# Fitting a nanobody to a thioredoxin-like protein

An exposed strand beside a helix poses a double chemical problem: a binder must satisfy the strand's backbone hydrogen bonds while covering greasy side chains bordered by charged ones. Here that surface belongs to a thioredoxin-like fold domain-containing protein from unclassified Chloroflexota.

Target sequence: MEIKILCYRTPVCYSVWRVVQQAINQLSPQFPDADITINMIKDSTEIAKYTHNLLLPSLVINEKLICSGHIPSNEEVVAWLQVALATSGYQPVAMNG

Starting nanobody: QVQLVESGGGLVQAGGSLRLSCAASRSIGSIIRMGWYRQAPGKQRELVADIKSDGSTNYADSVKGRFTIARDNAKNTAYLQMNSLKPEDTAVYYCNAQVGLDREFALWGQGTQVTVSS

The predicted pose of the binder on its target:
Amino acid sequence: MEIKILCYRTPVCYSVWRVVQQAINQLSPQFPDADITINMIKDSTEIAKYTHNLLLPSLVINEKLICSGHIPSNEEVVAWLQVALATSGYQPVAMNG
Amino acid sequence: QVQLVESGGGLVQAGGSLRLSCAASRSIGSIIRMGWYRQAPGKQRELVADIKSDGSTNYADSVKGRFTIARDNAKNTAYLQMNSLKPEDTAVYYCNAQVGLDREFALWGQGTQVTVSS
């Protein structure tokens, strides 16, 4: 599974990265075998492949544009990753409780 | 994890009413769109109604004037009021919550049976 962070300014890129990494850490007990790659994309030509008119920062998961124009909340990213992991064929392991 | 919890289905006579509820099991941030799809045996799943966070609604032609959708953004809950029910409304009703810009990023409920007897 690949996550792309579309951003021009480095501090914004890291702000999104922190939220994404925190969400990955929250989900990792349920998906211990998930292979997740995070890439920061700052090149305007590459960004244009996903959006010609969207505001940044943006988040792309498995080549699908998920959010645009704001730094997402932790809760949003957790929900998006839960869906994306299931769609990628990962099955959650049962949590005791 | 995050689940959509559905309630309110059942058996009702034609002309009767039911109210479906759909709630997220925990906070999931902004939900772009919440709604119901239905599937009768041997038929394709079809949109019944949806509602965006700004309150704008969309209804299938077959339910306009009979069904009303509402949402409580603070509770991440949607409600479908179904009035003047007909036997043709008999189906499994699935709650759907779109959580990302791409429609593929949506949560689905387990489905609730609605049976309308004549």

Every structure, and every verdict on whether a substitution helps, harms or preserves binding, is computed rather than measured. Numbering is sequential along each chain, with no antibody scheme.

Initially, the nanobody's CDR3 loop lies along the target strand at Lys64 to Cys67 and reaches the helix bearing Trp80, which CDR1 also meets. Each step alters the incumbent, the best nanobody so far, and substitutions carry forward only when they improve on it.

1. Serine 27 to asparagine, with alanine 106 to leucine, gives a poorer predicted binder. The original residues only graze the target, at Glu75 and Val83 respectively, and the variant cannot be placed reliably. Either larger side chain could be responsible.

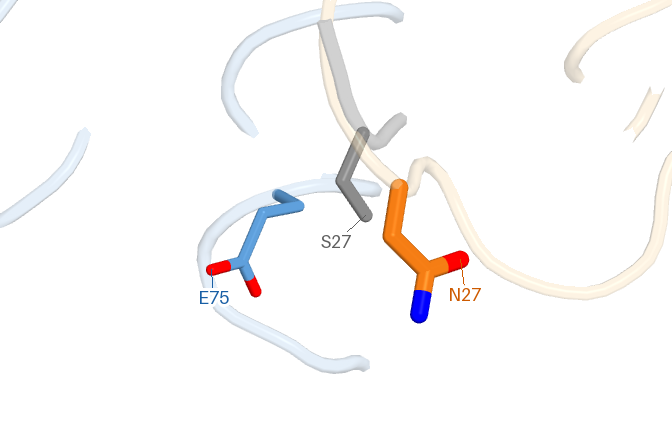
Serine 27 to asparagine near Glu75, with the old side chain gray, the new one orange and the target blue. In every panel, a dashed line is a polar contact in that particular model; the discussion ignores those that don't recur across predictions.

2. With phenylalanine 105 to glutamine, predicted affinity falls sharply. The CDR3 ring had nestled between strand and helix, among the target's Ile61, Lys64, Ile66, Trp80, Val83 and Ala84. No convincing complex remains, probably because a polar amide suits this largely hydrophobic pocket badly.

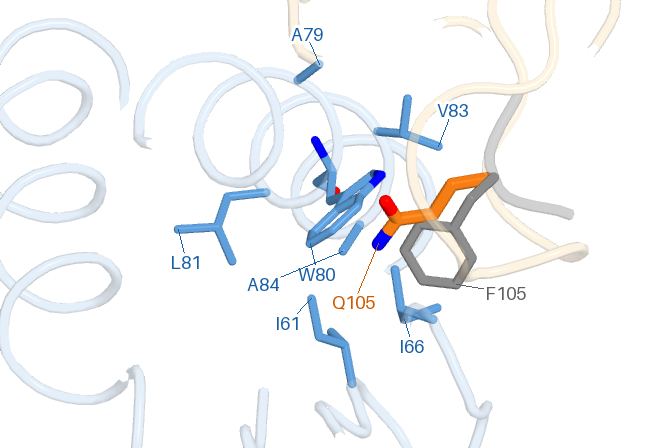
Phenylalanine 105 to glutamine, overlaid on the earlier pose near target Ile61, Ile66 and Trp80.

3. Valine 99 to aspartate plus phenylalanine 105 to isoleucine is computed to be strongly unfavorable. Both original residues touch the target's Trp80, Val99 also through a backbone hydrogen bond. The binding mode becomes uncertain, which could reflect a buried charge, the missing ring or both.

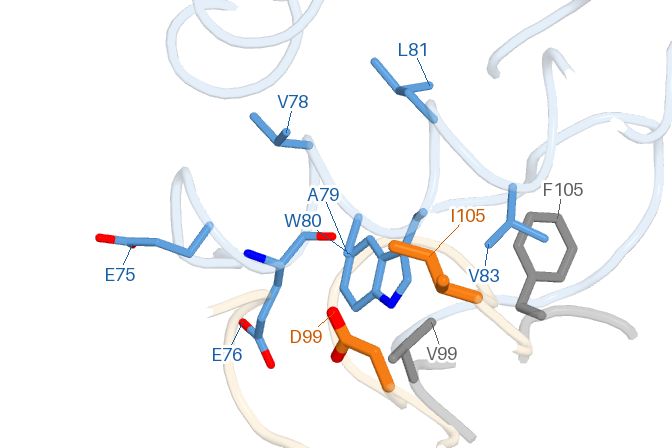
Valine 99 to aspartate and phenylalanine 105 to isoleucine, overlaid on the earlier pose near target Glu76, Trp80 and Val83.

4. On changing glycine 100 to alanine, the modelled interface deteriorates. This CDR3 glycine skims the target's Ile66 and Trp80, and one added methyl leaves no dependable placement. The loop may lack room here, or need a backbone shape that glycine adopts easily.

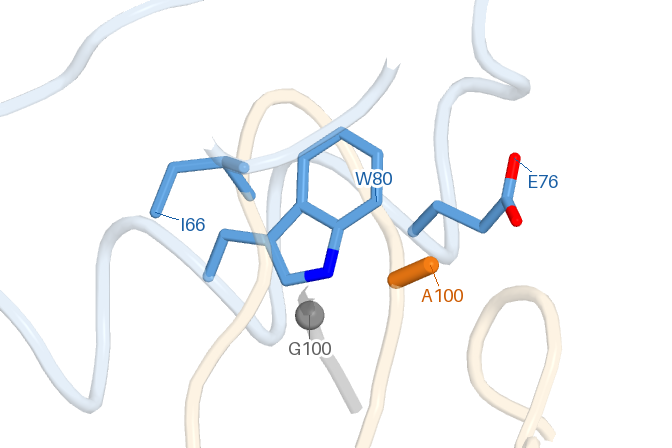
Glycine 100 to alanine, overlaid on the earlier pose near target Ile66, Glu76 and Trp80.

5. Leucine 101 to isoleucine leaves predicted affinity about level. Both isomers rest against the target's Leu65, Ile66 and Cys67 and pair backbones with Ile66, although the binder's Phe105 loses its packing against target Trp80 and Val83. The incumbent keeps leucine.

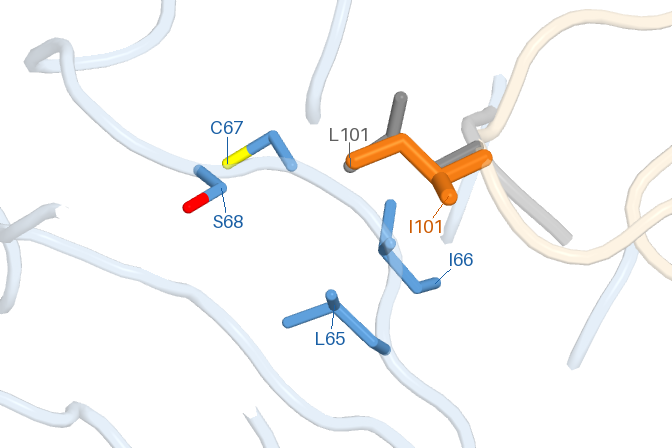
Leucine 101 to isoleucine beside target Leu65, Ile66 and Cys67.

6. Phenylalanine 105 to leucine makes a much poorer predicted binder. The ring's contacts across strand and helix give way to an unresolved binding mode. Since leucine is also greasy, the pocket seems to require phenylalanine's size or flat aromatic shape as well.

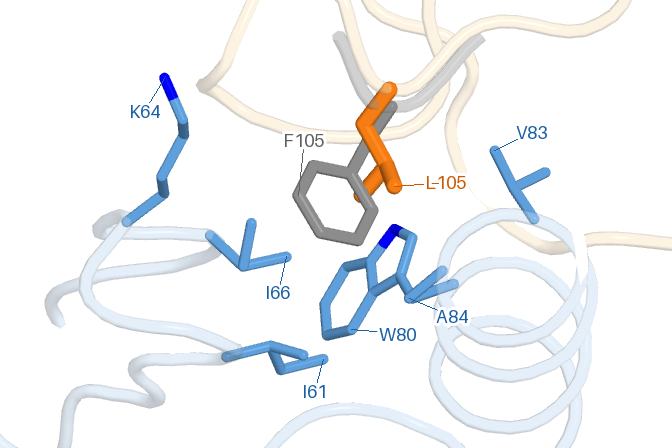
Phenylalanine 105 to leucine among target Ile61, Ile66, Trp80 and Val83.

7. Glycine 100 to asparagine comes with leucine 101 to phenylalanine, and predicted affinity falls steeply. These positions had followed the target strand around Ile66, but the variant finds no clear seat. Added bulk at either could disturb the backbone pairing.

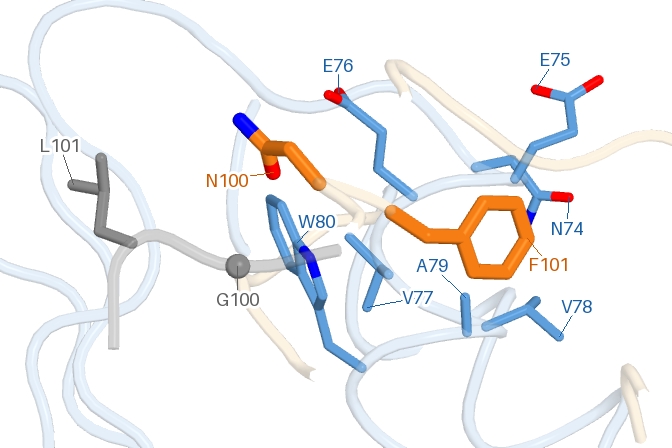
Glycine 100 to asparagine and leucine 101 to phenylalanine, overlaid on the earlier pose near target Glu76 and Trp80.

8. Combining leucine 101 to tryptophan with phenylalanine 105 to aspartate is computed to be highly unfavorable. No trustworthy arrangement replaces the old strand and pocket contacts. A carboxylate in the hydrophobic pocket is a likely cause, though tryptophan's share is unknown.

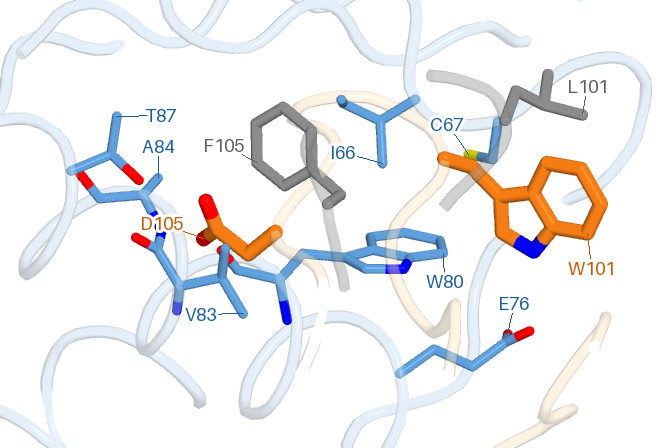
Leucine 101 to tryptophan and phenylalanine 105 to aspartate, overlaid on the earlier pose near target Ile66, Cys67 and Trp80.

9. Leucine 107 to phenylalanine is computed to be roughly neutral. This framework position extends its reach from the target's Val83 to include Ala79 and Gln82. The broader contact brings no evident benefit, so leucine stays.

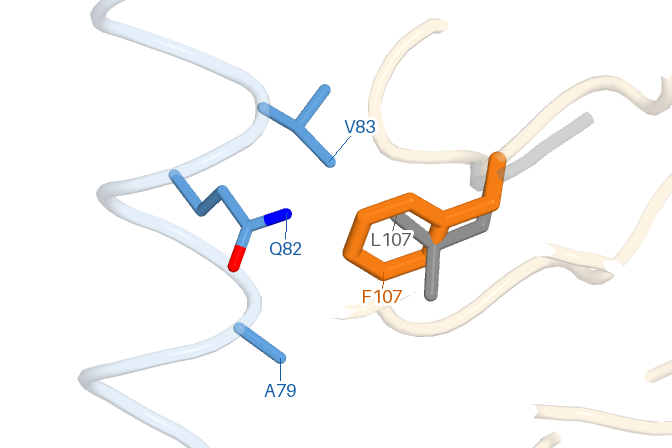
Leucine 107 to phenylalanine beside target Ala79, Gln82 and Val83.

10. With glycine 29 to isoleucine, the modelled interface improves greatly. Glycine in CDR1 had only brushed the target's Ser73, Glu75 and Glu76, whereas isoleucine lies against both glutamates, presumably covering their carbon stems. Elsewhere, the binder's Val2 trades a backbone hydrogen bond to target Gln82 for packing against Gln82 and Val83. Its Val99 shifts packing from target Trp80 to Val83, and its Ile28 loosens from target Ala79. This variant becomes the incumbent.

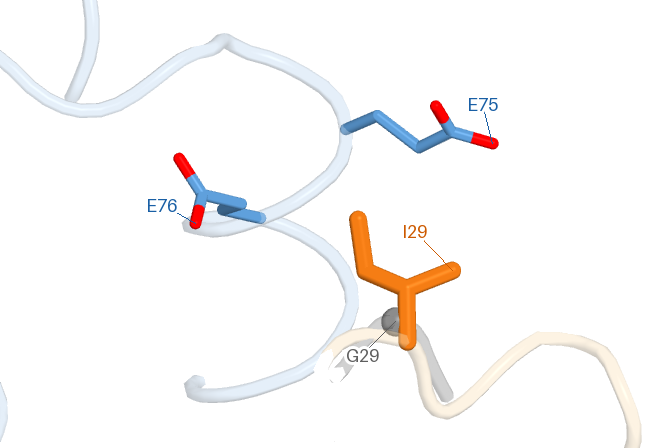
Glycine 29 to isoleucine near target Glu75 and Glu76, with the old binder overlaid on the new pose.

11. Isoleucine 29 to proline yields a far poorer predicted binder. Proline keeps the target's Glu76 but loses Glu75, and the nanobody shifts. Its Glu104 gains a salt bridge to target Lys64, while its Leu101 loses a backbone hydrogen bond to target Leu65. Proline's shorter reach and constrained backbone may both matter.

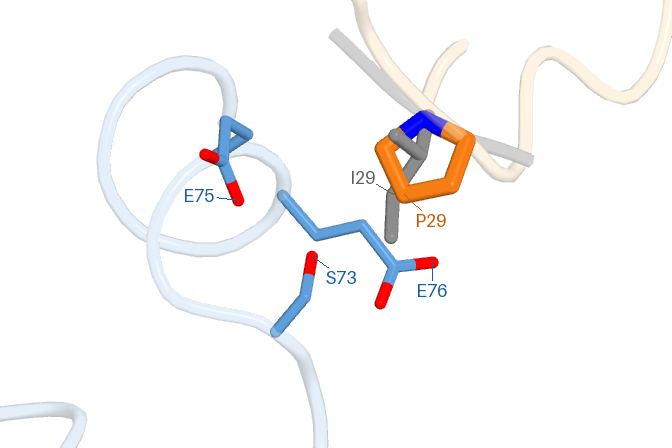
Isoleucine 29 to proline near target Ser73, Glu75 and Glu76, with the old binder overlaid on the new pose.

12. After changing isoleucine 29 to tyrosine, predicted affinity falls a long way. The fit against the target's Glu75 and Glu76 is replaced by no reliable structure. A long aromatic side chain may be too large where a compact, branched one fits.

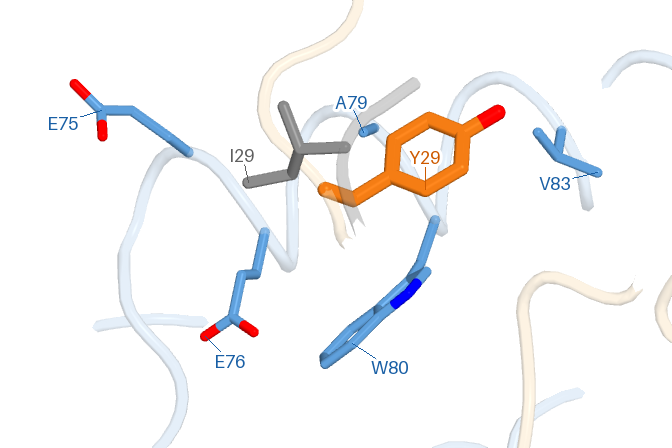
Isoleucine 29 to tyrosine beside target Glu75, Glu76 and Ala79.

13. Alanine 106 to glycine is computed to be favorable and is carried forward. Alanine had slight contact with the target's Thr87, and glycine is similarly peripheral, near Val83 and Thr87. The binder's Glu104 also stops packing against target Lys64. These contacts do not explain the gain, though glycine might let CDR3 settle more comfortably.

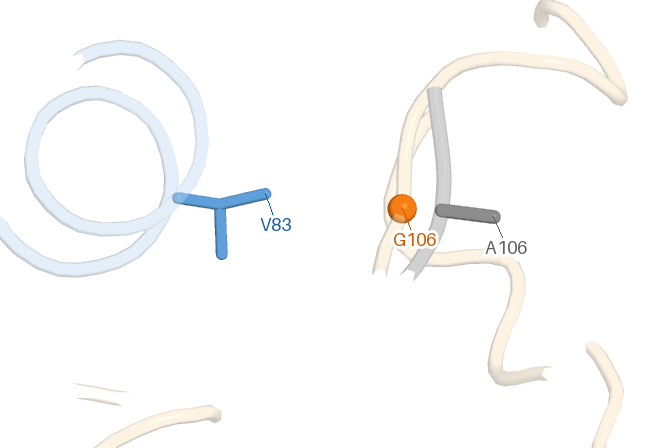
Alanine 106 to glycine beside target Val83.

14. Serine 27 to aspartate, together with glutamate 104 to threonine, produces a poorer predicted binder. Position 27 still only grazes the target's Ala79 and Gln82. Threonine turns a faint contact with target Lys64 into backbone and side-chain hydrogen bonds, but the binder's Ile28 loses its packing against target Val83. New hydrogen bonds evidently do not guarantee a net gain.

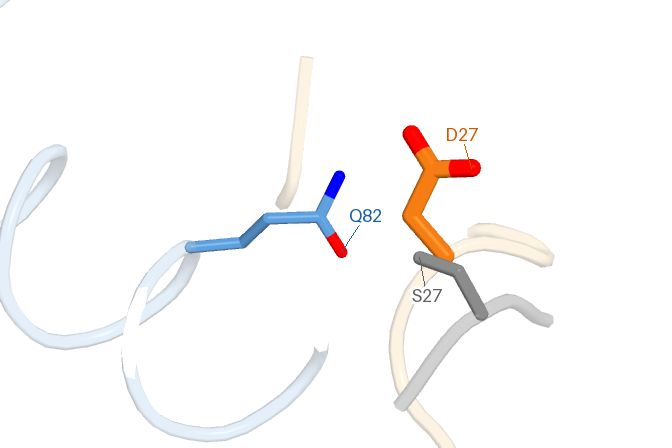
Serine 27 to aspartate beside target Gln82.

15. Isoleucine 28 to leucine comes with glutamate 104 to threonine, and predicted affinity rises. Thr104 again hydrogen-bonds to the target's Lys64, while Leu28 only skims target Ala79 and Val83, where isoleucine had pressed against Val83. Both join the incumbent, and neither can be credited alone. The comparison suggests that Asp27 is a liability in step 14.

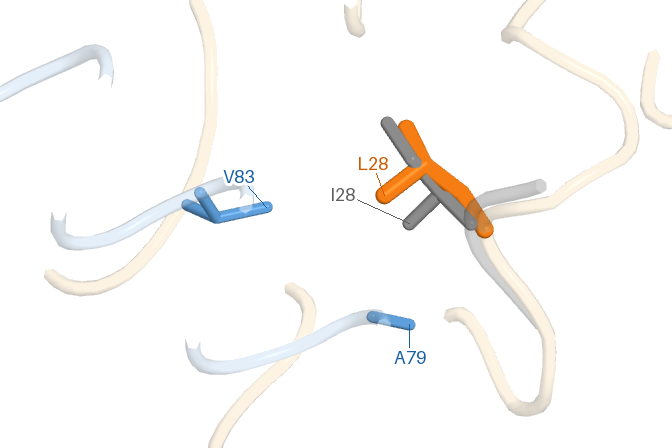
Isoleucine 28 to leucine beside target Ala79 and Val83.

16. With serine 27 to proline, the modelled interface deteriorates markedly. Light contacts with the target's Ala79 and Gln82 disappear, although the binder's Gln1 gains one with target Ala86. So little contact is lost that a distorted CDR1 backbone seems the likelier cause.

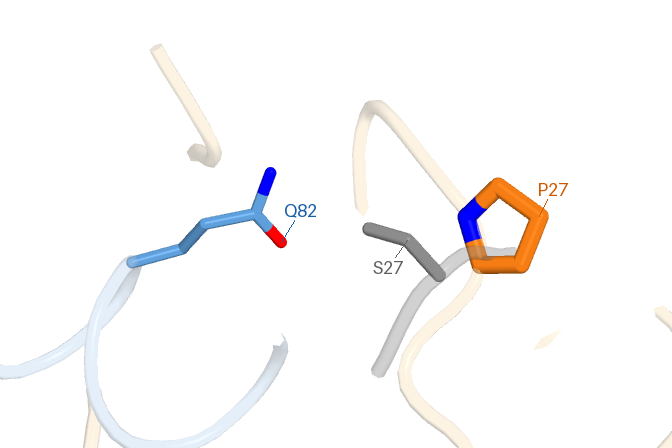
Serine 27 to proline beside target Gln82.

17. Leucine 107 to phenylalanine, applied to the present incumbent, is computed to be strongly unfavorable. The ring reaches only the target's Val83, as leucine does. The binder's Val2 loses its hold on target Gln82 and Val83, and its Ile29 exchanges target Glu75 for Ala79. The substitutions adopted since step 9 may have left less room for a ring.

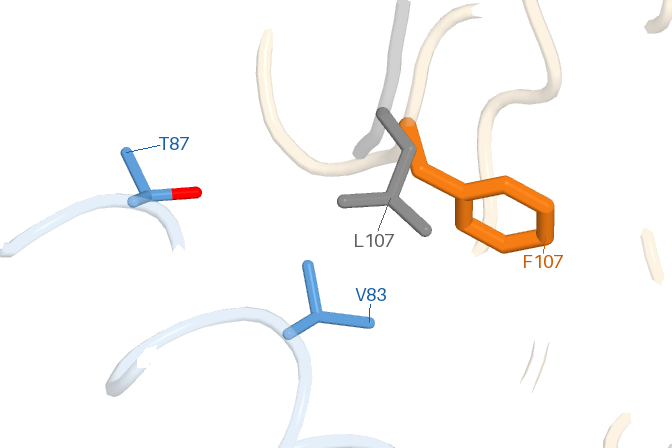
Leucine 107 to phenylalanine beside target Val83 and Thr87.

18. Arginine 33 to proline gives a much poorer predicted binder. This CDR1 arginine has no consistent target contact, yet the variant cannot be positioned with confidence. Proline may disrupt the nanobody's own structure by removing a backbone hydrogen-bond donor.

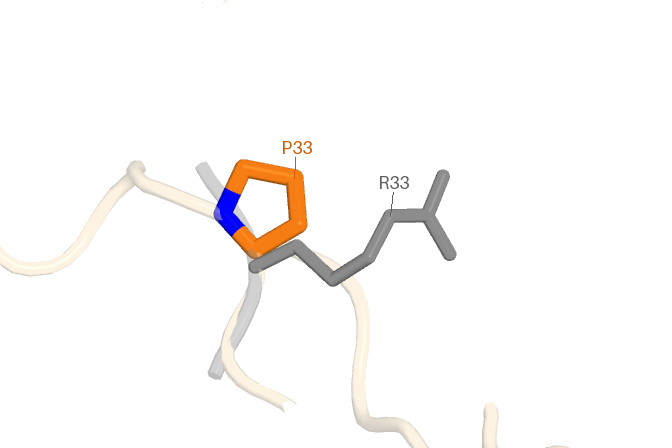
Arginine 33 to proline, overlaid on the earlier pose, with no target residue close enough to draw.

19. When isoleucine 29 to alanine accompanies phenylalanine 105 to arginine, predicted affinity falls heavily. No credible complex emerges. Alanine shortens the side chain that covered the target's Glu75 and Glu76, and arginine brings charge to the pocket by target Trp80, so both could contribute.

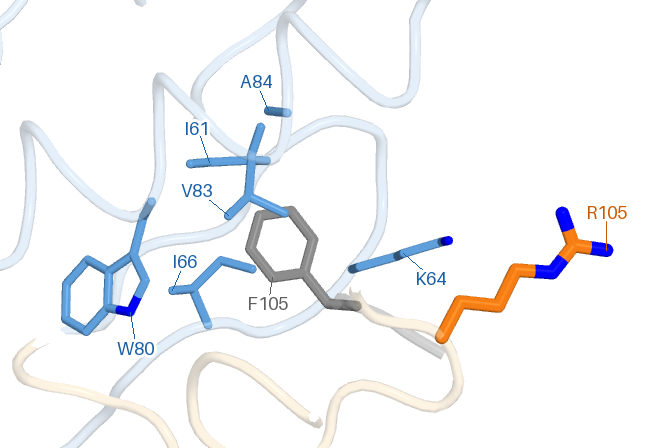
Phenylalanine 105 to arginine among target Ile61, Lys64, Ile66 and Trp80.

The best design is the incumbent from step 15, a far better predicted binder than the start, with a confidently modelled interface. It carries isoleucine 28 to leucine, glycine 29 to isoleucine, glutamate 104 to threonine and alanine 106 to glycine.

Final nanobody: QVQLVESGGGLVQAGGSLRLSCAASRSLISIIRMGWYRQAPGKQRELVADIKSDGSTNYADSVKGRFTIARDNAKNTAYLQMNSLKPEDTAVYYCNAQVGLDRTFGLWGQGTQVTVSS

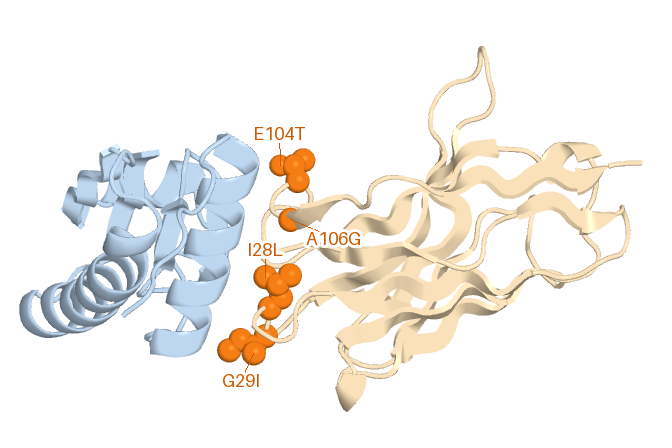
The final complex, with the target pale blue, the binder pale orange and side chains that differ from the start as orange spheres.

For this target, the predictions favor a CDR3 that pairs with the strand and fills the pocket beside it. The binder's Leu101 and Asp102 supply backbone hydrogen bonds, with isoleucine tolerated at 101, and its aromatic Phe105 sits among target Lys64, Ile66, Trp80, Val83 and Ala84. Along the helix, they favor aliphatic side chains: the binder's Ile29 against target Glu75 and Glu76, and its Val2, Val99 and Leu107 around target Val83. They also favor glycine at binder positions 100 and 106, and a small polar Thr104 facing target Lys64, at least in combination with the binder's Leu28.

In the nanobody, the predictions argue against smaller or polar replacements for Phe105, proline at 27, 29 or 33, and tyrosine at 29. Phenylalanine at 107, though tolerated in the starting design, is best avoided once the other substitutions are in place.